# Editing an antibody Fv against a bacterial glyoxalase

Target, a bacterial glyoxalase: MRRIHIALGVRSLADSIADYTQRLAAQPHVIVPDQYALWRTDTVNFSIRQIPAGEAPALRHLGWEDDAASAFSETRDCNGIVWEEFGPEQQLQEILGLWPDAQIKR

Starting Fv, numbered sequentially along each chain: VH: EVQLVQSGAEVKKPGASVKVSCKASGYNFYRSNVHWVRQAPGQGLEWIGGIHAKYGNTIYRRKFQGRVTMTADTSTSTVYMELSSLRSEDTAVYYCARLVFRYYDYWGQGTLVTVSS VL: DVQVTQSPSSLSASVGDRVTITCRSSQSLDDEFELKGLSWYLHKPGKAPQLLIYEVSKRASGVPDRFSGSGSGTDFTLTISSLQPEDFATYYCMQLANNTFTFGQGTKVEIK

Here is the predicted structure of the unmutated complex.
């Protein structure tokens, strides 16, 4: 099973959580206050990260969440966009390495 | 096989600094986290902090903030912990350990740091 | 800071005894979140610590069935169902809370 991974930088994490929860019709799977949020639906692995004040919202990278992946890897496409590949547990391990207090909902 | 191999014992005077190394092998060091834990003589284990090898992000226990610096060199798969302004109570065995989720699965052999005048 | 207190501080027991070590935290683990940050370690003099139990009750690879963990909220236990001669060591629990990894003060287990 694969989910398309989309990672955005956003201006307001709280406003974006409200907006993307509605658009994705799902609650966040992971929340890190003022830093990060992640949704996992059947088809999408969608993450947002708070950006510094004054910076414009933007795409950070794309990728695939793939149950068959045993390691985290990345490549660049012909447009210079980063594509990550990871399994669900590798993503959680990365998040907890950065933010040990991350809230991971069932 | 996963291994964490630390640098040798150090003897330091009060006010000096010490830098301990931890070389990892047998796993993907680049995207991993290494933490440091110490044990003073007759005392329990005490967490110091940790670092993400790729991103360089650090987290330090509050009592060490300002005295500890952790760095990683991904080309040598090595993490360093430097502790400055040493005091006699910093005498301890210092361990590095690999963080997985919220626990430590592999540990280095330990490095004795002795601070004495 | 989160305080983590183990009980007892030390004990003596015979081979085959059931041993229970408790770990009490000043801050409760929240039941509705995954990947709970409570783990148990074995430490012998001159050796590196060794993981025994993670996420409250999950046994680490290669750890014998006689070791088990349980608990919730603020109270957790490590149980050794039948103490063996190689189980002489100091045992530590560790809790992650408020971005801080806190070890209990340790429990020294001595074999009679």

All structures and binding outcomes here are computed predictions, not measurements.

## Variant 1

Q: Is binding impaired by N to T at heavy position 28 together with N to R at light position 99?

A: No, it is predicted to be preserved, and the starting design remains the parent, the best design so far. Heavy N28 only grazes target F72, so threonine has little to lose. Light R99 still rests against target D101 but gives up the asparagine's hydrogen bonds. Gains elsewhere, including a hydrogen bond from the heavy L99 backbone to target Q93, may compensate.

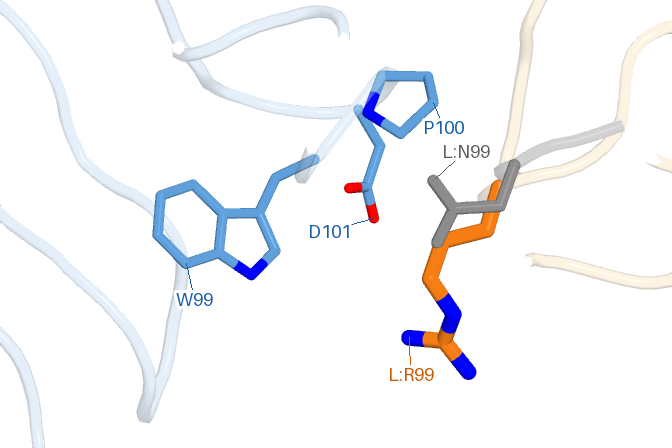
N to R at light position 99 beside target W99, P100 and D101, with the old side chain gray, the new one orange and target residues blue. Throughout, dashed lines are the polar contacts of just the one model drawn; the text goes by what most predictions agree on, which may be fewer bonds.

## Variant 2

Q: If F becomes R at light position 101, does binding suffer?

A: Yes, predicted binding suffers badly, and the edit is dropped. Light F101 lies against target P100, a favorable pairing of aromatic ring and proline. The arginine variant cannot be placed reliably on the target, so its contacts are unknown, but a charge probably suits this nonpolar spot poorly.

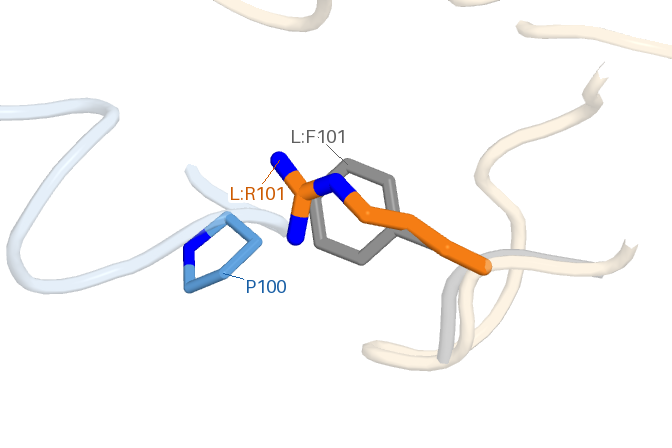
F to R at light position 101, with target P100.

## Variant 3

Q: Would R to G at heavy position 31 be a step backward?

A: Yes, modelled binding worsens, so the parent stays. Heavy R31 leans on target F72 and forms salt bridges with target E74 and E94. Glycine has no side chain to offer either the ring or the acids, and it keeps no stable contact.

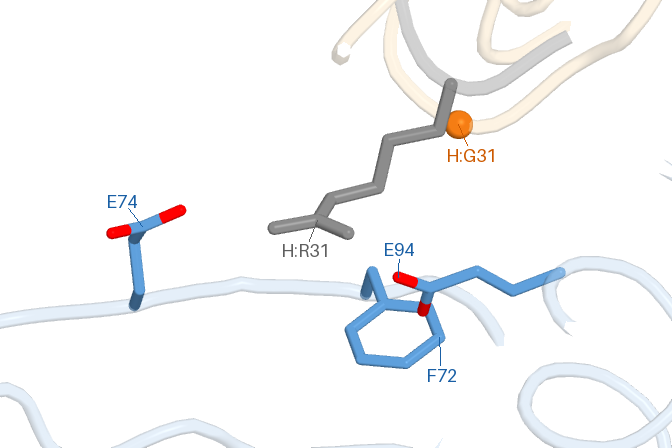
R to G at heavy position 31, with target F72, E74 and E94.

## Variant 4

Q: Briefly: what do F to I at heavy position 101 and N to S at light position 98 do to binding?

A: They impair it in the prediction, and neither is kept. Heavy F101 spans target E89, L92, Q93 and L96 on a helix, whereas isoleucine reaches only the last two. Light S98 retains the backbone hydrogen bond to target D101. The lost ring seems the likelier cause, though this pair alone cannot establish that.

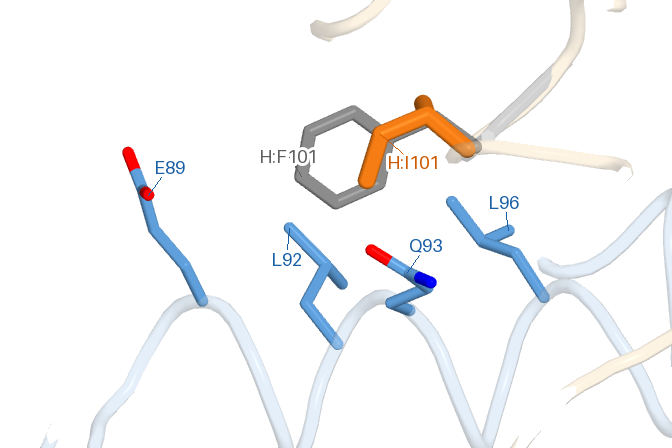
F to I at heavy position 101, with target E89, L92, Q93 and L96.

## Variant 5

Q: Quick question: does N to S at light position 98 alone make the Fv bind better?

A: No, predicted binding stays about the same, and the parent is unchanged. This residue bonds to target D101 through its backbone, which serine supplies just as well. That points to the heavy-chain edit as the source of the loss in variant 4.

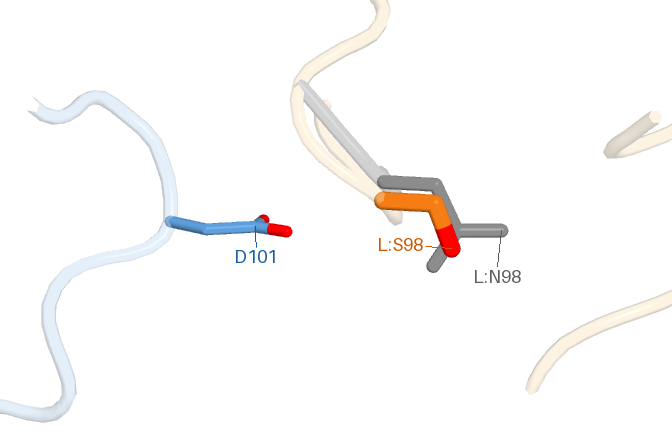
N to S at light position 98, with target D101.

## Variant 6

Q: Is binding impaired by F to T at heavy position 101?

A: Yes, computed binding is impaired, and phenylalanine stays. Of the helical patch that the ring covers, threonine touches only target L96. A short, partly polar side chain apparently cannot replace a broad nonpolar face.

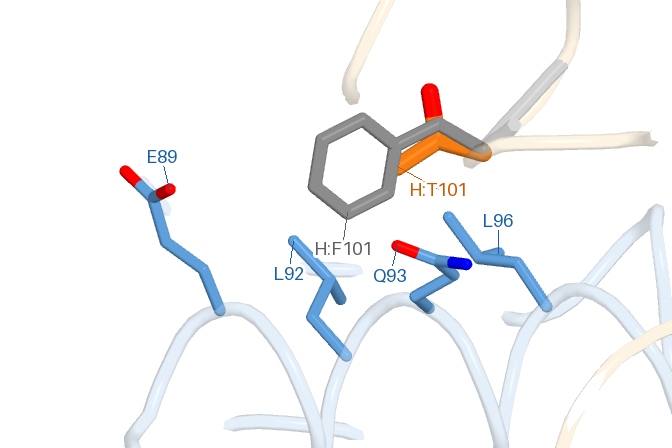
F to T at heavy position 101, with target E89, L92, Q93 and L96.

## Variant 7

Q: If R becomes I at heavy position 31, does binding suffer?

A: Yes, it is expected to suffer, so arginine stays. Isoleucine preserves the contact with target F72 but cannot form salt bridges with target E74 and E94. Taken with the glycine variant, this suggests that packing is not enough here and the positive charge matters.

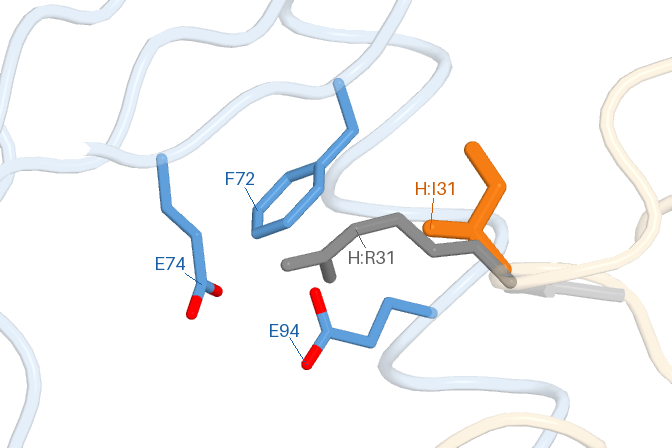
R to I at heavy position 31, with target F72, E74 and E94.

## Variant 8

Q: Would L to Y at light position 96 be a step backward?

A: Yes, predicted binding worsens sharply, and the edit is discarded. Light L96 sits against target P100 in the parent. The tyrosine variant yields no trustworthy bound structure, so it is only an inference that the large, rigid ring crowds the proline.

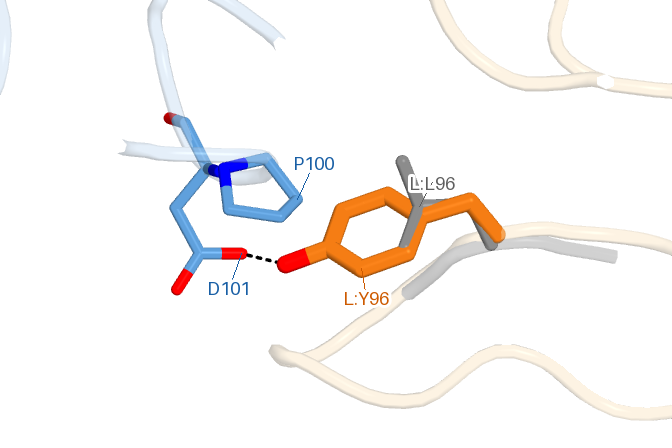
L to Y at light position 96, with target P100 and D101.

## Variant 9

Q: Briefly: L to F at light position 35, and binding?

A: It improves in the model, and this variant becomes the parent. Both side chains touch target L92, L96 and I104, but the larger ring plausibly fills this hydrophobic patch more fully. Nearby, target R106 gains a hydrogen bond to the light D31 backbone, loses its salt bridge with light E34 and comes close to the similarly charged light K36.

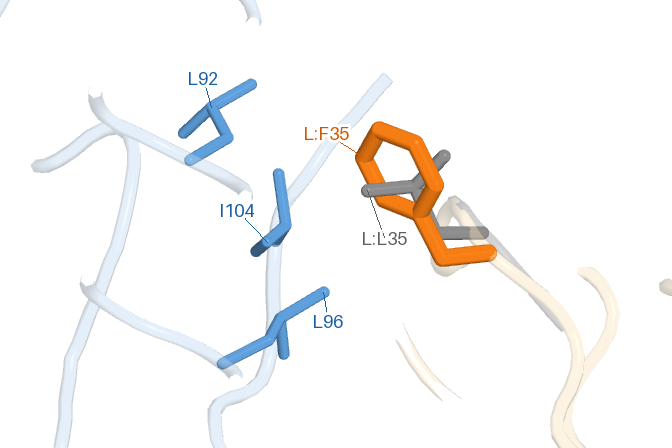
L to F at light position 35, with target L92, L96 and I104.

## Variant 10

Q: Quick question: do F to I at heavy position 101 and L to N at light position 96 make the Fv bind better?

A: No, it is predicted to bind far worse, and neither edit is kept. In the parent, heavy F101 meets target Q93 and L96, while light L96 meets target P100. The variant has no dependable placement. Weakening both nonpolar contacts may explain the drop, but each edit's share is unknown.

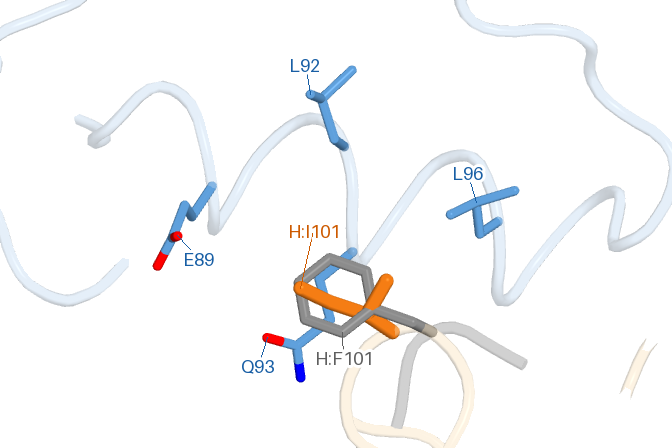
F to I at heavy position 101, with target E89, L92, Q93 and L96.

## Variant 11

Q: Is binding impaired by F to D at light position 33?

A: Not at all; predicted binding is enhanced, and the edit joins the parent. Light F33 lies across target Q103, I104 and K105, whereas aspartate only brushes target I104 and R106. Meanwhile, light D30 gains a salt bridge with target K105. Removing the ring may let this acidic loop settle more favorably against the target's basic tail.

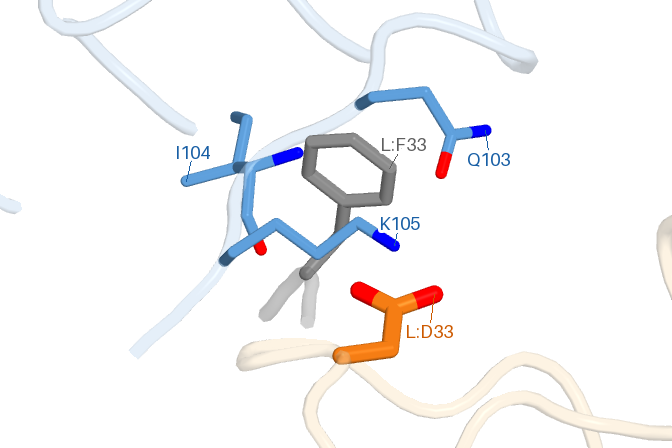
F to D at light position 33, with target Q103, I104 and K105.

## Variant 12

Q: If F becomes S at heavy position 101, does binding suffer?

A: Yes, modelled binding suffers greatly, and the parent stands. The ring presses against target E89, Q93 and L96, while serine scarcely reaches the last two. As with isoleucine and threonine, the likely problem is too little nonpolar surface against the helix.

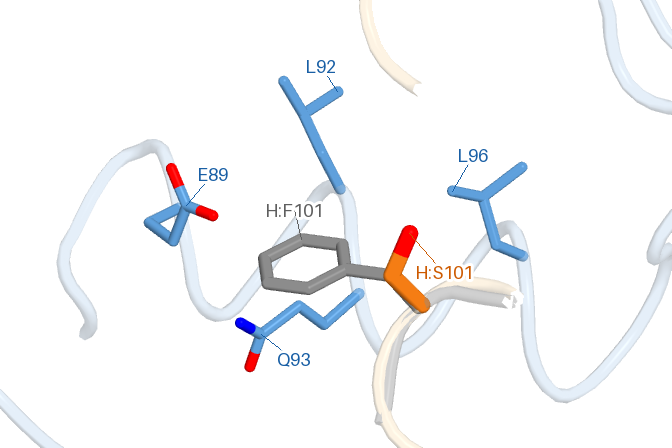
F to S at heavy position 101, with target E89, L92, Q93 and L96.

## Variant 13

Q: Would Y to R at heavy position 30 plus N to T at heavy position 33 be a step backward?

A: No, it is a predicted step forward, and both edits enter the parent. Heavy Y30 hardly touches target E74, whereas arginine forms a salt bridge with it. Heavy T33 keeps the contact with target G97 and adds a hydrogen bond to its backbone. Heavy H52 also gains a hydrogen bond to target E94. Either edit, or both, could account for the improvement.

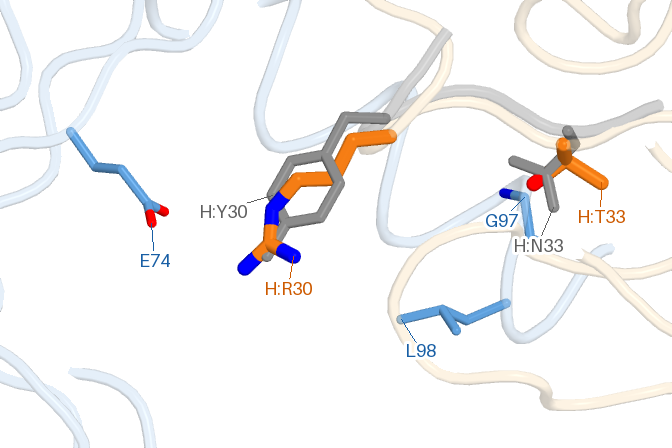
N to T at heavy position 33 and Y to R at heavy position 30, with target E74, G97 and L98.

## Variant 14

Q: Briefly: how do R to G at heavy position 102 and E to I at light position 34 affect binding?

A: There is little predicted effect, and neither is adopted. Glycine loses the arginine's hydrogen bonds to the backbone of target P100 and A102, and most of its contact with target L96. Light I34 loses the backbone pairing with target I104 and only skims target R106. Light K36 may make up part of the difference by reaching target L96 and the backbone of target P100.

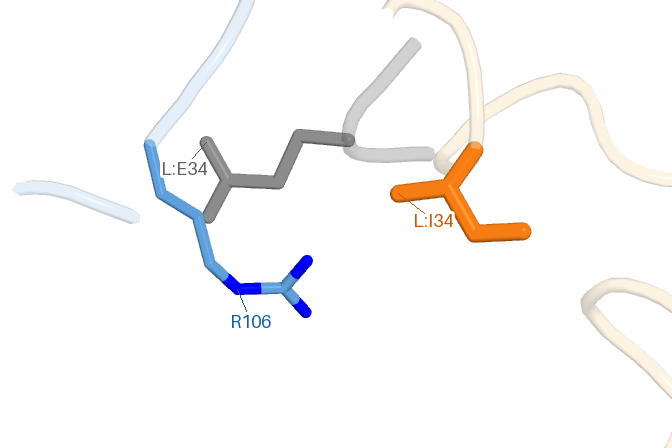
E to I at light position 34, with target R106 and the old binder laid onto the new pose.

## Variant 15

Q: Quick question: does D to S at light position 33 make the Fv bind better?

A: No, computed binding stays about the same, and aspartate remains. Light D33 has only glancing contact with target I104, K105 and R106, and serine has none that lasts. The gain in variant 11 therefore seems to owe more to removing phenylalanine than to adding a charge.

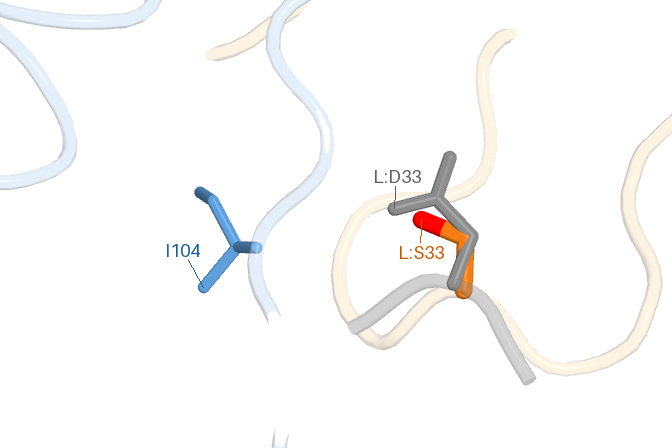
D to S at light position 33, with target I104.

## Variant 16

Q: Is binding impaired by D to E at light position 30 together with L to R at light position 96?

A: No, it is preserved in the model, and the parent stays. Light R96 keeps the contact with target P100, bonds to its backbone and forms a salt bridge with target D101. Light E30, however, loses the salt bridge with target K105 and sits near the negative charge of target D101. These effects may cancel, and flexible arginine perhaps fits where tyrosine does not.

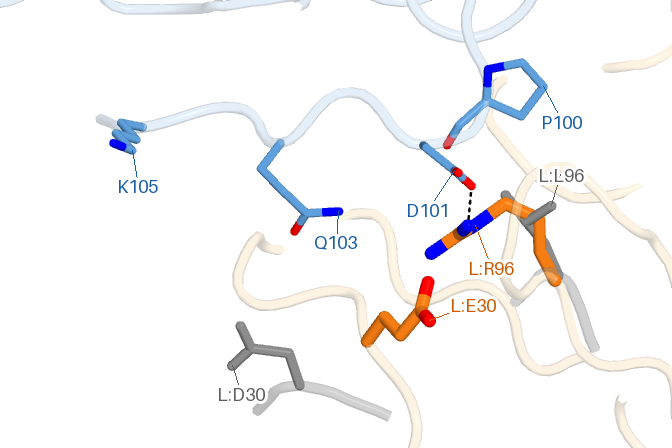
L to R at light position 96 and D to E at light position 30, with target P100, D101, Q103 and K105.

## Variant 17

Q: If L becomes V at light position 96 and F becomes K at light position 101, does binding suffer?

A: Yes, predicted binding suffers, and both edits are dropped. Both original side chains sit against target P100, while the shorter valine and charged lysine only graze it. Light N99 also loses its hydrogen bond to the backbone of target D101. Looser packing around the proline is a likely cause, though neither edit is isolated.

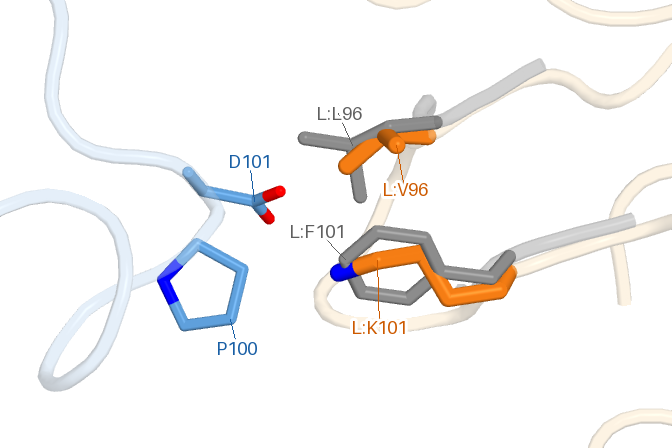
L to V at light position 96 and F to K at light position 101, with target P100 and D101.

## Variant 18

Q: Would I to W at heavy position 59 be a step backward?

A: Yes, binding is expected to worsen, so isoleucine stays. Heavy I59 touches target P100. Tryptophan instead lies against target G97 and L98 and bonds to the latter's backbone, while heavy R31 and K54 lose their salt bridges with target E74. The new contacts apparently do not repay those losses.

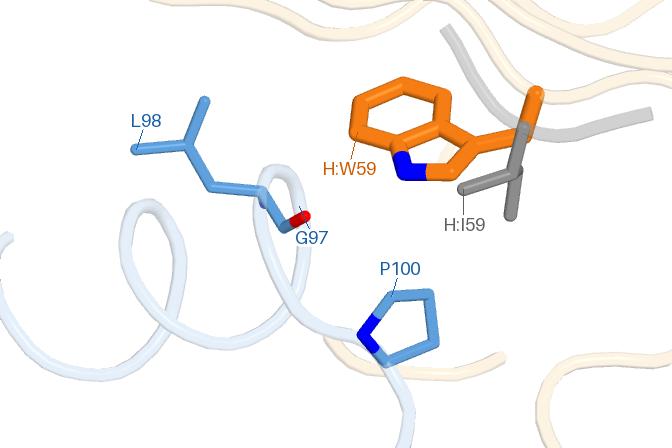
I to W at heavy position 59, with target G97, L98 and P100.

## The resulting design

The best design is variant 13, predicted to bind far better than the start. It carries L to F at light position 35, F to D at light position 33, Y to R at heavy position 30 and N to T at heavy position 33.

Its sequence: VH: EVQLVQSGAEVKKPGASVKVSCKASGYNFRRSTVHWVRQAPGQGLEWIGGIHAKYGNTIYRRKFQGRVTMTADTSTSTVYMELSSLRSEDTAVYYCARLVFRYYDYWGQGTLVTVSS VL: DVQVTQSPSSLSASVGDRVTITCRSSQSLDDEDEFKGLSWYLHKPGKAPQLLIYEVSKRASGVPDRFSGSGSGTDFTLTISSLQPEDFATYYCMQLANNTFTFGQGTKVEIK

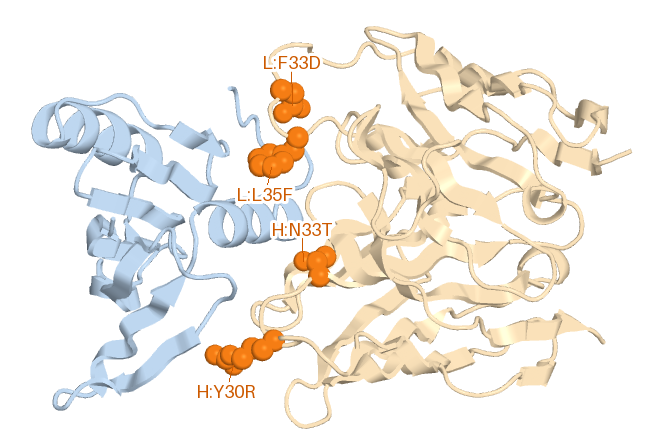
The whole final complex, with the target pale blue, the binder pale orange and side chains that differ from the start as orange spheres.

## What this target wants from a binder

The predictions favor broad nonpolar side chains against the target helix around L92 and L96, with phenylalanine the best tried at both heavy position 101 and light position 35. Around target P100, they favor the close fit of heavy I59, light L96 and light F101, although arginine at light position 96 is tolerated in one paired edit.

The target's acidic E74, E84 and E94 call for positive charge, supplied by heavy R31 alongside heavy R30 and K54. Heavy R30 is favored together with heavy T33, a small hydrogen-bonding residue at target G97. Near the target's basic tail, acidic light D30 pairs with target K105, and light position 33 does better small and polar. Light position 98 binds through its backbone and accepts serine.

The predictions argue against shrinking heavy F101, removing the charge of heavy R31, charging light position 101, or placing bulky rings at light positions 33 and 96 or heavy position 59.